# A helical minibinder against riboflavin kinase

The surface of archaeal riboflavin kinase that this binder covers is formed by a helix, a stretch of β-structure and the adjoining loops. Aromatic rings lie there among long, charged side chains. The binder is a helical protein of 67 residues that meets this surface chiefly through helix 4, with support from helices 1 and 3. All structures and binding effects described here are inferred by computation, not observed in experiments.

Target sequence: MSPIIKVTGNVVTGVNKGSYYVRVYSDEIKKILGSEPYYGTLNVMVSEDDYNKVKSYAKGVIKGFERYGKKFYDVFYLRCRVKNVDGIIVFPTMGGHKNVLEIILPQKIDVKVGEEVSIEVYANDFA

Starting binder sequence: SLLMMMYNELKDKYPAVKKVFHKVRKMKRNGASSDEMWAVVDNEMPGAPKEVKILFGELIYGDDDDQ

Structure prediction before any mutation:
Amino acid sequence: MSPIIKVTGNVVTGVNKGSYYVRVYSDEIKKILGSEPYYGTLNVMVSEDDYNKVKSYAKGVIKGFERYGKKFYDVFYLRCRVKNVDGIIVFPTMGGHKNVLEIILPQKIDVKVGEEVSIEVYANDFA
Amino acid sequence: SLLMMMYNELKDKYPAVKKVFHKVRKMKRNGASSDEMWAVVDNEMPGAPKEVKILFGELIYGDDDDQ
């Protein structure tokens, strides 16, 4: 039974299309979070070891789809908590940024680029 | 173009699409940021369906098809 894992990292600027993809998957994300997501990502650079460890637990799946000849791939995820706000860490099948955890939350939190944050990671299986 | 095919379908299905699409396209040509353009979409079309979100994502982030 996997415990809660804590990792620490620094807030970085996200990649270009984060808010677009949160909007595209928002119905599925809302089911997972229980509320509408904030249309953006909190991006936290961590060590390679922490990144790989967290990714290994990402068993949740947001199913991909195709629309207008465009493929939107499966996104793997697991639940987390940052500054007492529950959210998800996502691992898209395509894209991403080296050693950056992308976090989707139901609200914008008050953090700045360069700020150190702690992430509580819930390493649970999802159906 | 794929963008214009999507636009032509959606402008007839959702009343606000025509106005917002032209506003955002003008903003893009004038160098607006993606955040500024999304703010217009969110404000003008709250709760927009997935297909409308895809249209605007393709407009905002689309490559050199503008020229």
């Amino acid at each position: 039974m996997s415990p809660i894992i804590k990792v620490t990292g620094n807030v970085v600027t996200g990649v270009n299309k984060g808010s677009y993809y949160v909007r595209v998957y928002s119905d599925e994300i809302k089911k997972i979070l229980g509320s509408e997501p904030y249309y953006g990502t909190l991006n936290v650079m961590v060590s390679e070891d922490d990144y790989n460890k967290v990714k290994s637990y990402a068993k949740g799946v947001i199913k991909g789809f195709e629309r207008y000849g465009k493929k939107f791939y499966d996104v793997f995820y697991l639940r987390c908590r940052v500054k007492n706000v529950d959210g998800i860490i996502v691992f898209p099948t395509m894209g991403g940024h080296k050693n950056v955890l992308e976090i989707i939350l139901p609200q914008k939190i008050d953090v700045k680029v360069g700020e150190e944050v702690s992430i509580e990671v819930y390493a649970n299986d999802f159906a | 173009s794929l963008l214009m095919m999507m636009y032509n379908e959606l402008k007839d299905k959702y009343p606000a699409v025509k106005k917002v699409f032209h506003k955002v396209r003008k903003m893009k040509r004038n160098g607006a940021s993606s955040d500024e353009m999304w703010a217009v979409v969110d404000n003008e079309m709250p709760g927009a369906p997935k297909e409308v979100k895809i249209l605007f994502g393709e407009l905002i982030y689309g490559d050199d098809d503008d020229q």

Each design is made from, and compared with, the best sequence so far, called the baseline. All substitutions are in the binder, and residues of the kinase are marked as the target's.

## The charged contacts of helices 3 and 4

The first design combines D42E, K53Y and E58F. In helix 3, D42 forms a salt bridge with target R23. In helix 4, K53 lies against the same arginine and hydrogen-bonds to target S26, while E58 pairs with target K70 and hydrogen-bonds to target Y20. Together these substitutions are predicted to make the binder far looser than the baseline. No reliable binding pose emerges, so the loss cannot be traced to one position, although phenylalanine can supply neither of the polar interactions of E58.

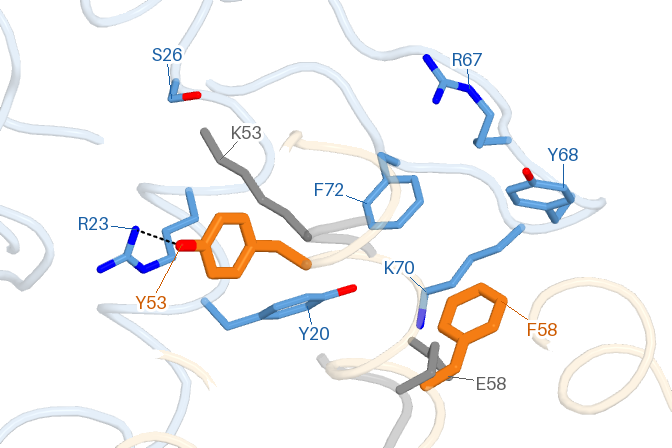
K53Y and E58F near target Y20, R23, S26, R67, Y68, K70 and F72, with old side chains in gray, new ones in orange and target residues in blue. The close-ups each come from a single predicted structure, whose polar contacts are dashed; some don't hold up in repeat predictions, and the text doesn't count them.

D42E alone lengthens the acid that pairs with target R23 by one methylene group. The computed result is a loss in affinity. E42 keeps the salt bridge and reaches target Y39, while E9 gains contact with target Y68 and K50 bonds to the backbone of target V24. These contacts do not explain the loss, though a more flexible acid may cost more to hold in place.

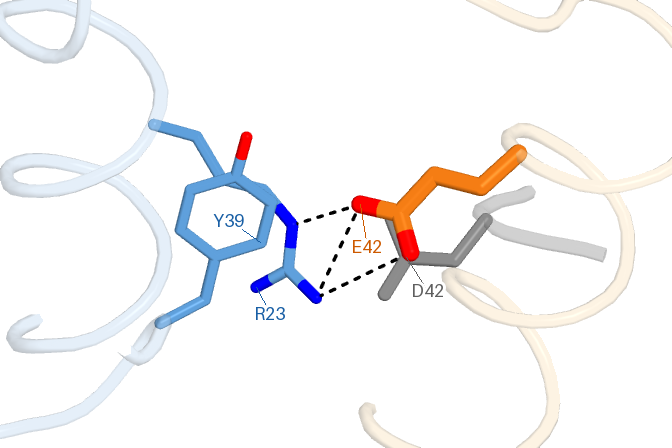
D42E beside target R23 and Y39.

K50I, I54W and E58M alter helix 4 together. K50 rests on target F65, I54 sits among target F65, R67 and F72, and E58 links target Y20 and K70. With all three in place, the binder is predicted to fall far short of the baseline, and it cannot be placed on the target with confidence. Crowding by tryptophan and removal of the acid are both plausible causes.

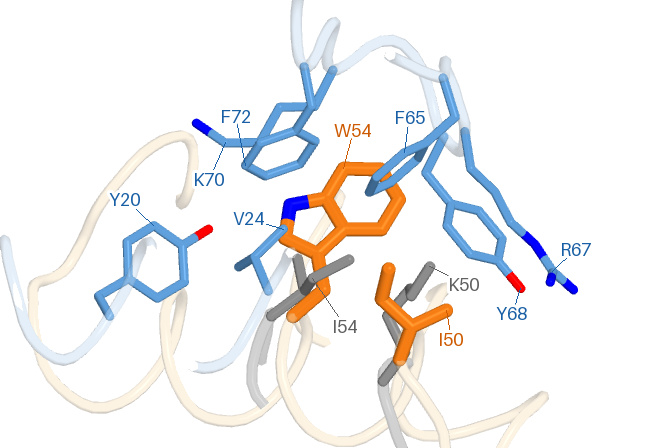
I54W and K50I near target Y20, V24, F65, R67, Y68, K70 and F72.

K50R exchanges the lysine resting on target F65 for another positive residue. This variant is predicted to bind more strongly, and it becomes the baseline. R50 retains the contact with target F65 and adds a hydrogen bond to the backbone of target V24. Its longer reach may let it tie the target's strand and helix together.

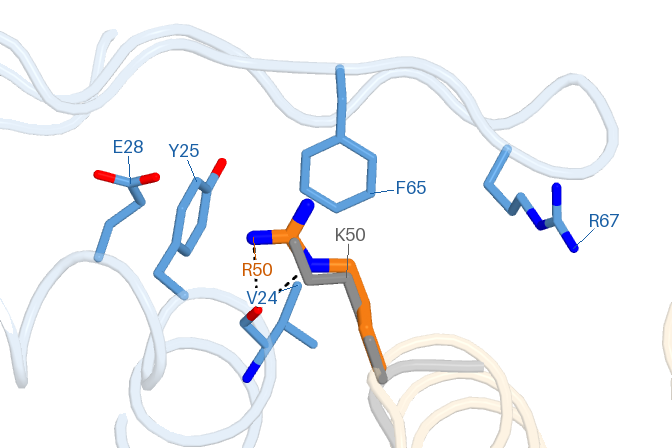
K50R among target V24, Y25, E28, F65 and R67.

The next design introduces L10M, E51N and G57Y. L10, in helix 1, only grazes target Y68. In helix 4, E51 forms a salt bridge with target R67 and G57 lies just within reach of target Y20. The variant is predicted to be a much worse binder than the baseline and yields no dependable pose. A tyrosine may not fit where glycine approaches the target, but its effect cannot be separated from the others.

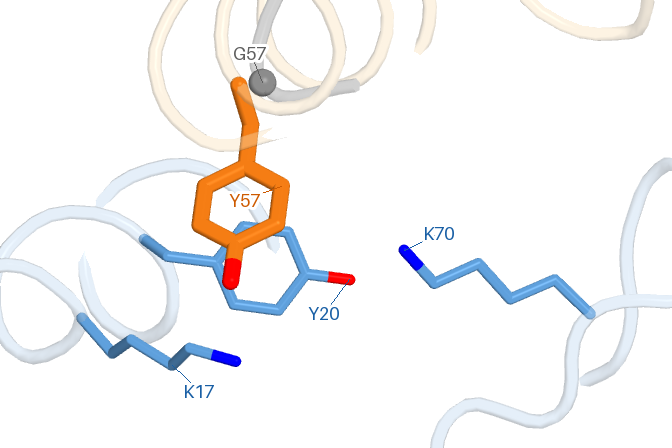
G57Y near target K17, Y20 and K70.

## The tryptophan of helix 3

W38D puts a small acid in place of the indole that lies against target Y20 and R23. This is expected to loosen binding relative to the baseline. D38 still touches target R23, now with a salt bridge, and hydrogen-bonds to target S19, but it no longer reaches target Y20. The new polar bonds, which must compete with water, apparently do not repay the lost aromatic packing.

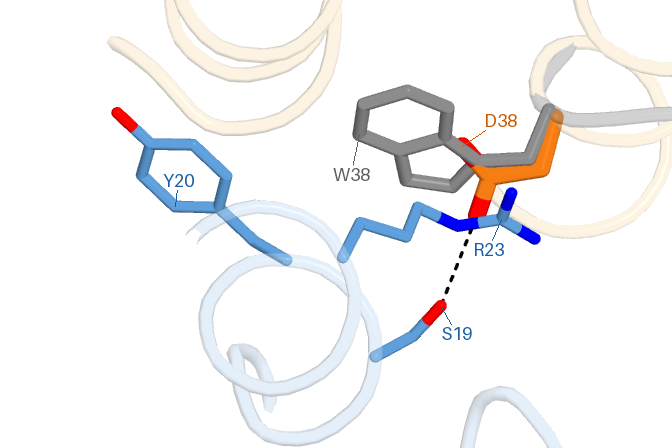
W38D beside target S19, Y20 and R23.

W38Q offers the same target pair, Y20 and R23, a neutral amide instead of the indole. The predicted effect is again a loss in affinity. Q38 touches only target R23, and gains elsewhere, including a salt bridge from R50 to target E28, do not compensate. Both replacements give up this position's contact with target Y20, suggesting that tryptophan is useful because it is broad enough to cover tyrosine and arginine at once.

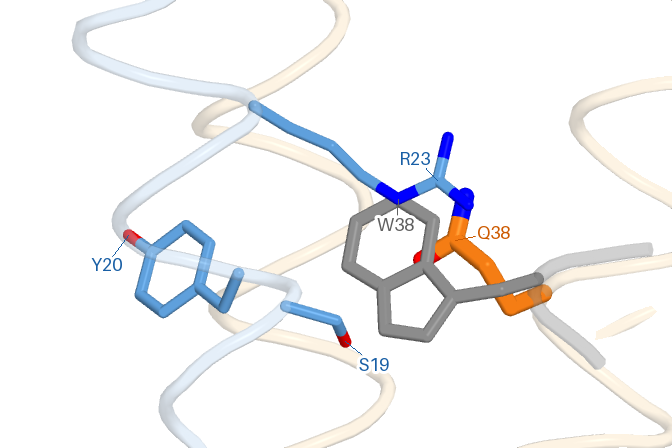
W38Q beside target S19, Y20 and R23.

## Along the face of helix 4

I54E introduces a charge where isoleucine nestles among target F65, R67 and F72. With it in place, the modelled binder underperforms the baseline by a wide margin. E54 forms a salt bridge with target R67 but leaves both phenylalanines. E51 loses its own bridge to that arginine, R50 comes close to the same positive charge while pairing with target E28, and E58 loses its bond to target Y20 and its packing against target K70. The site seems to need a nonpolar side chain despite the nearby arginine.

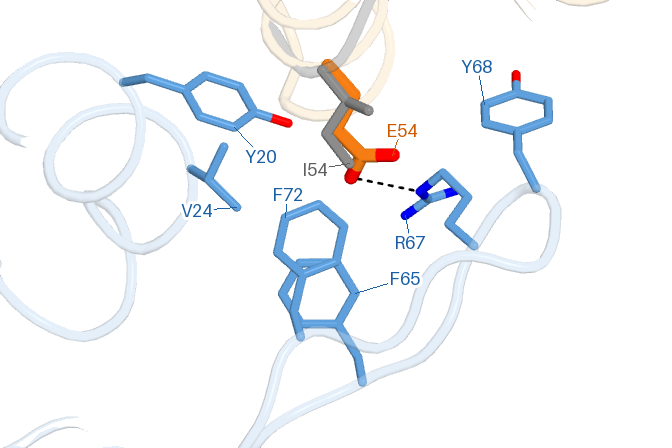
I54E among target Y20, V24, F65, R67, Y68 and F72.

Farther along the helix, G57K, E58Y and Y61V are made together. G57 brushes target Y20, E58 engages target Y20 and K70, and Y61 lies across target K17 and Y20. This variant is expected to bind much less strongly. No trustworthy complex is available to show why, but adding a lysine and removing an acid near the target's lysines could be unfavorable, as could shrinking the aromatic side chain.

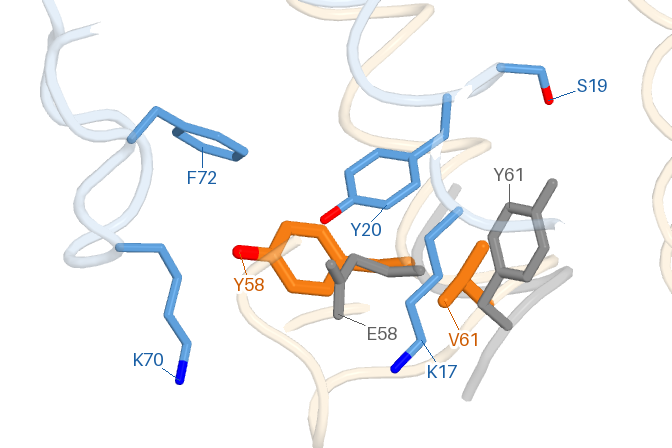
E58Y and Y61V near target K17, S19, Y20, K70 and F72.

R50F replaces the arginine spanning the backbone of target V24 and the ring of target F65 with an aromatic residue. The variant is computed to be a worse binder than the baseline. F50 contacts target F65 and R67 but not V24. In addition, I54 leaves target F65 and E58 loses its hydrogen bond to target Y20. Packing on the strand side alone seems insufficient.

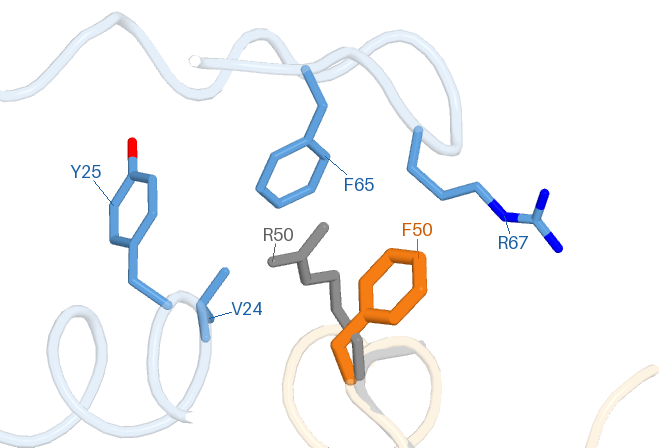
R50F among target V24, Y25, F65 and R67.

R50I places a branched hydrocarbon at the same site between target V24 and F65. It is predicted to leave the binder neither tighter nor looser, and the baseline keeps R50. I50 cannot make the side-chain hydrogen bond, but it packs against both target residues. Because I54 and E58 lose the same contacts as with phenylalanine, the difference plausibly lies in reaching target V24, whether by packing or by hydrogen bonding.

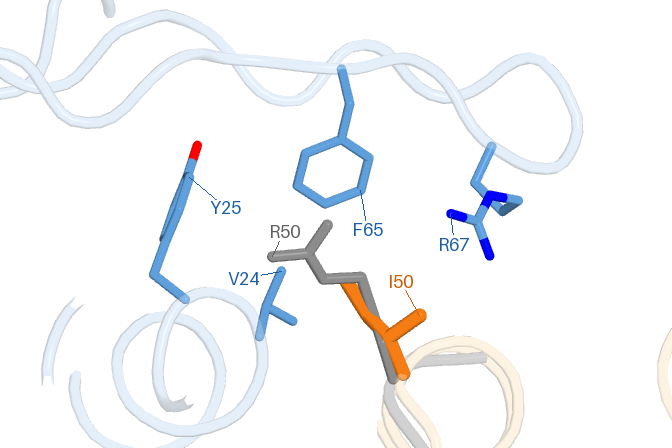
R50I among target V24, Y25, F65 and R67.

## Helix 1 and the target's Y68 loop

M6I, L10N and G47R combine changes in helix 1 with one in the loop before helix 4. M6 leans on target Y68, L10 scarcely reaches it, and G47 has no steady partner. The prediction is a gain in affinity, and all three join K50R in the baseline.

I6 preserves the packing on target Y68 and N10 adds a hydrogen bond to it, while R47 makes no persistent contact in this model. I54 now also meets that tyrosine, and R50 pairs with target E28. In exchange, E51 loses its bridge to target R67, I54 its contact with target F65, and E58 its bond to target Y20. Fuller engagement of the target's Y68, which offers both a ring and a hydroxyl, may explain the gain, but no single substitution can be credited.

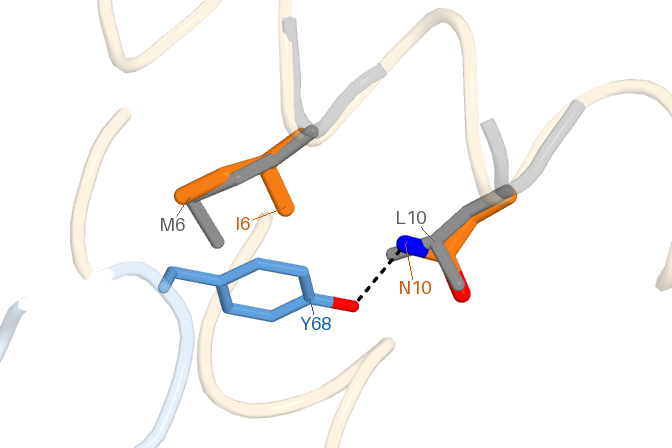
M6I and L10N beside target Y68.

## The start of helix 4 and the preceding loop

R50N shortens and neutralizes the residue that now contacts target V24, E28 and F65. With asparagine in place, the binder is expected to underperform the baseline. N50 keeps the hydrogen bond to the backbone of target V24 but loses the salt bridge and the aromatic contact. Since uncharged isoleucine is tolerated in the earlier baseline, failure to span target V24 and F65 is a more consistent explanation than charge alone.

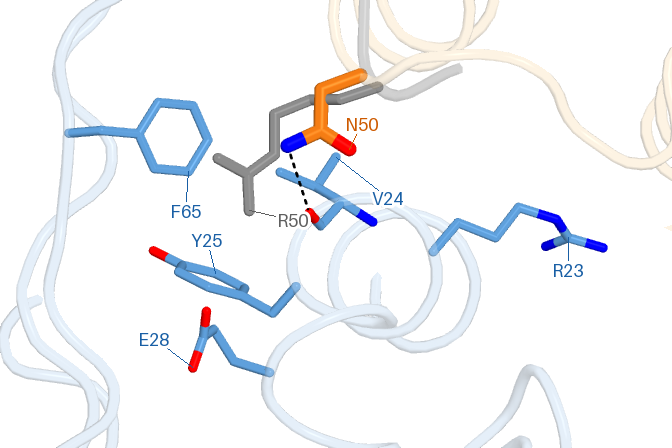
R50N among target R23, V24, Y25, E28 and F65.

K53Y, now on its own, replaces a lysine that lies along target R23 and hydrogen-bonds to its backbone and to target S26. The variant is predicted to bind more strongly, and Y53 is carried forward. The tyrosine packs against target R23 and keeps neither hydrogen bond, so the contacts alone do not account for the gain. A ring may be a better neighbor for arginine than another positive charge. The result also suggests that K53Y is not by itself responsible for the large loss in the first design.

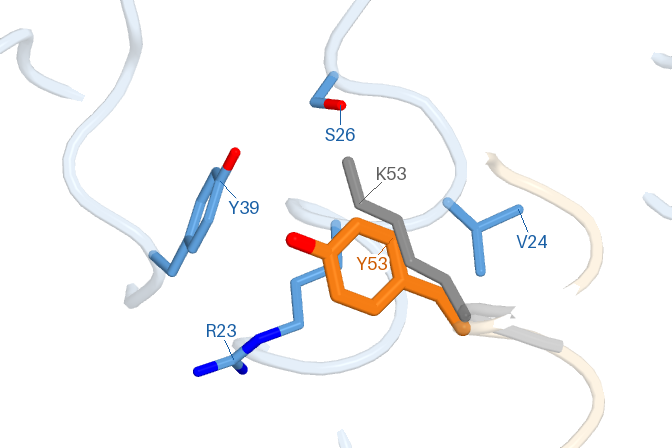
K53Y near target R23, V24, S26 and Y39.

Another design combines I6L, R47K and R50G. In the current baseline, I6 touches target Y68, R47 rests against target E36, and R50 engages target V24, E28 and F65. This variant is predicted to be a far worse binder. L6 still meets target Y68, but K47 has no stable contact and G50 only skims the target's helix. Around target Y68, contacts from L2 and E9 replace those from N10 and E51, and I54 parts from target R67. Glycine is a likely contributor, since it removes the spanning side chain and tends to destabilize helices, although its effect is not isolated.

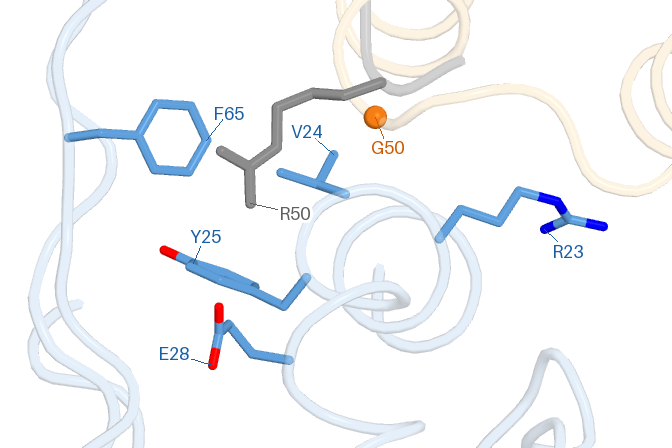
R50G among target R23, V24, Y25, E28 and F65.

R47M removes the charge from the loop residue lying against target E36. It is expected to make binding neither tighter nor looser, and the baseline retains R47. M47 packs against the same glutamate, which suggests that a positive charge here contributes little.

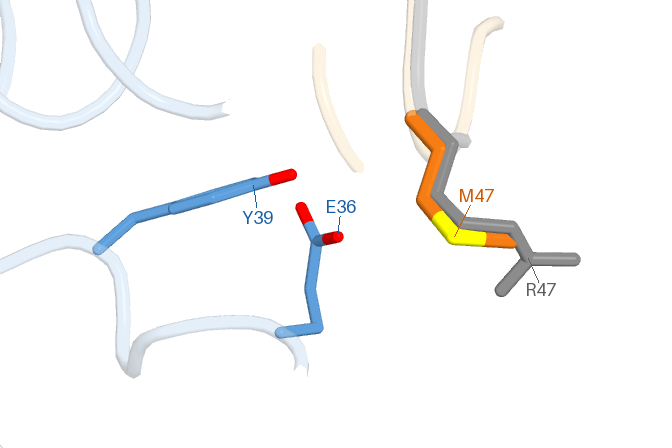
R47M beside target E36 and Y39.

## The interface as a whole

The best design carries M6I, L10N, G47R, K50R and K53Y. It is predicted to bind far better than the starting sequence, and its interface is modelled with confidence.

Final binder sequence: SLLMMIYNENKDKYPAVKKVFHKVRKMKRNGASSDEMWAVVDNEMPRAPREVYILFGELIYGDDDDQ

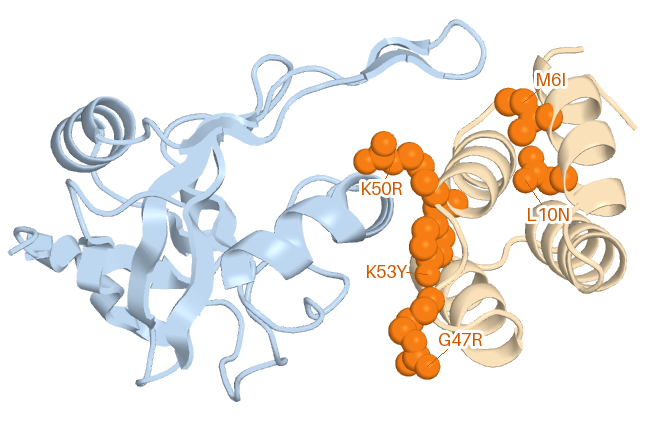
The final complex, with the target in pale blue, the binder in pale orange and side chains that differ from the start as orange spheres.

Against the target's helix, the predictions favor aromatic side chains and a short acid: W38 covering target Y20 and R23, Y53 against that arginine, and aspartate rather than glutamate at position 42 to pair with it. Position 50 does best with a side chain that reaches both target V24 and F65, as arginine and isoleucine do. Position 54 favors nonpolar isoleucine against target R67, Y68 and F72.

Other preferences rest on combined substitutions and are less certain. They support I6 and N10 around target Y68, an acid at position 58 for target K70, a small residue at 57, and a ring at 61 over target K17 and Y20. Position 47 accepts arginine or methionine.

The predictions argue against smaller polar residues at position 38, an acid at 54, and residues at 50 that reach only one side of the site or neither. Every combination that replaces G57 or E58 also fares poorly. On this surface, a new salt bridge is not predicted to make up for lost packing against the target's aromatic rings.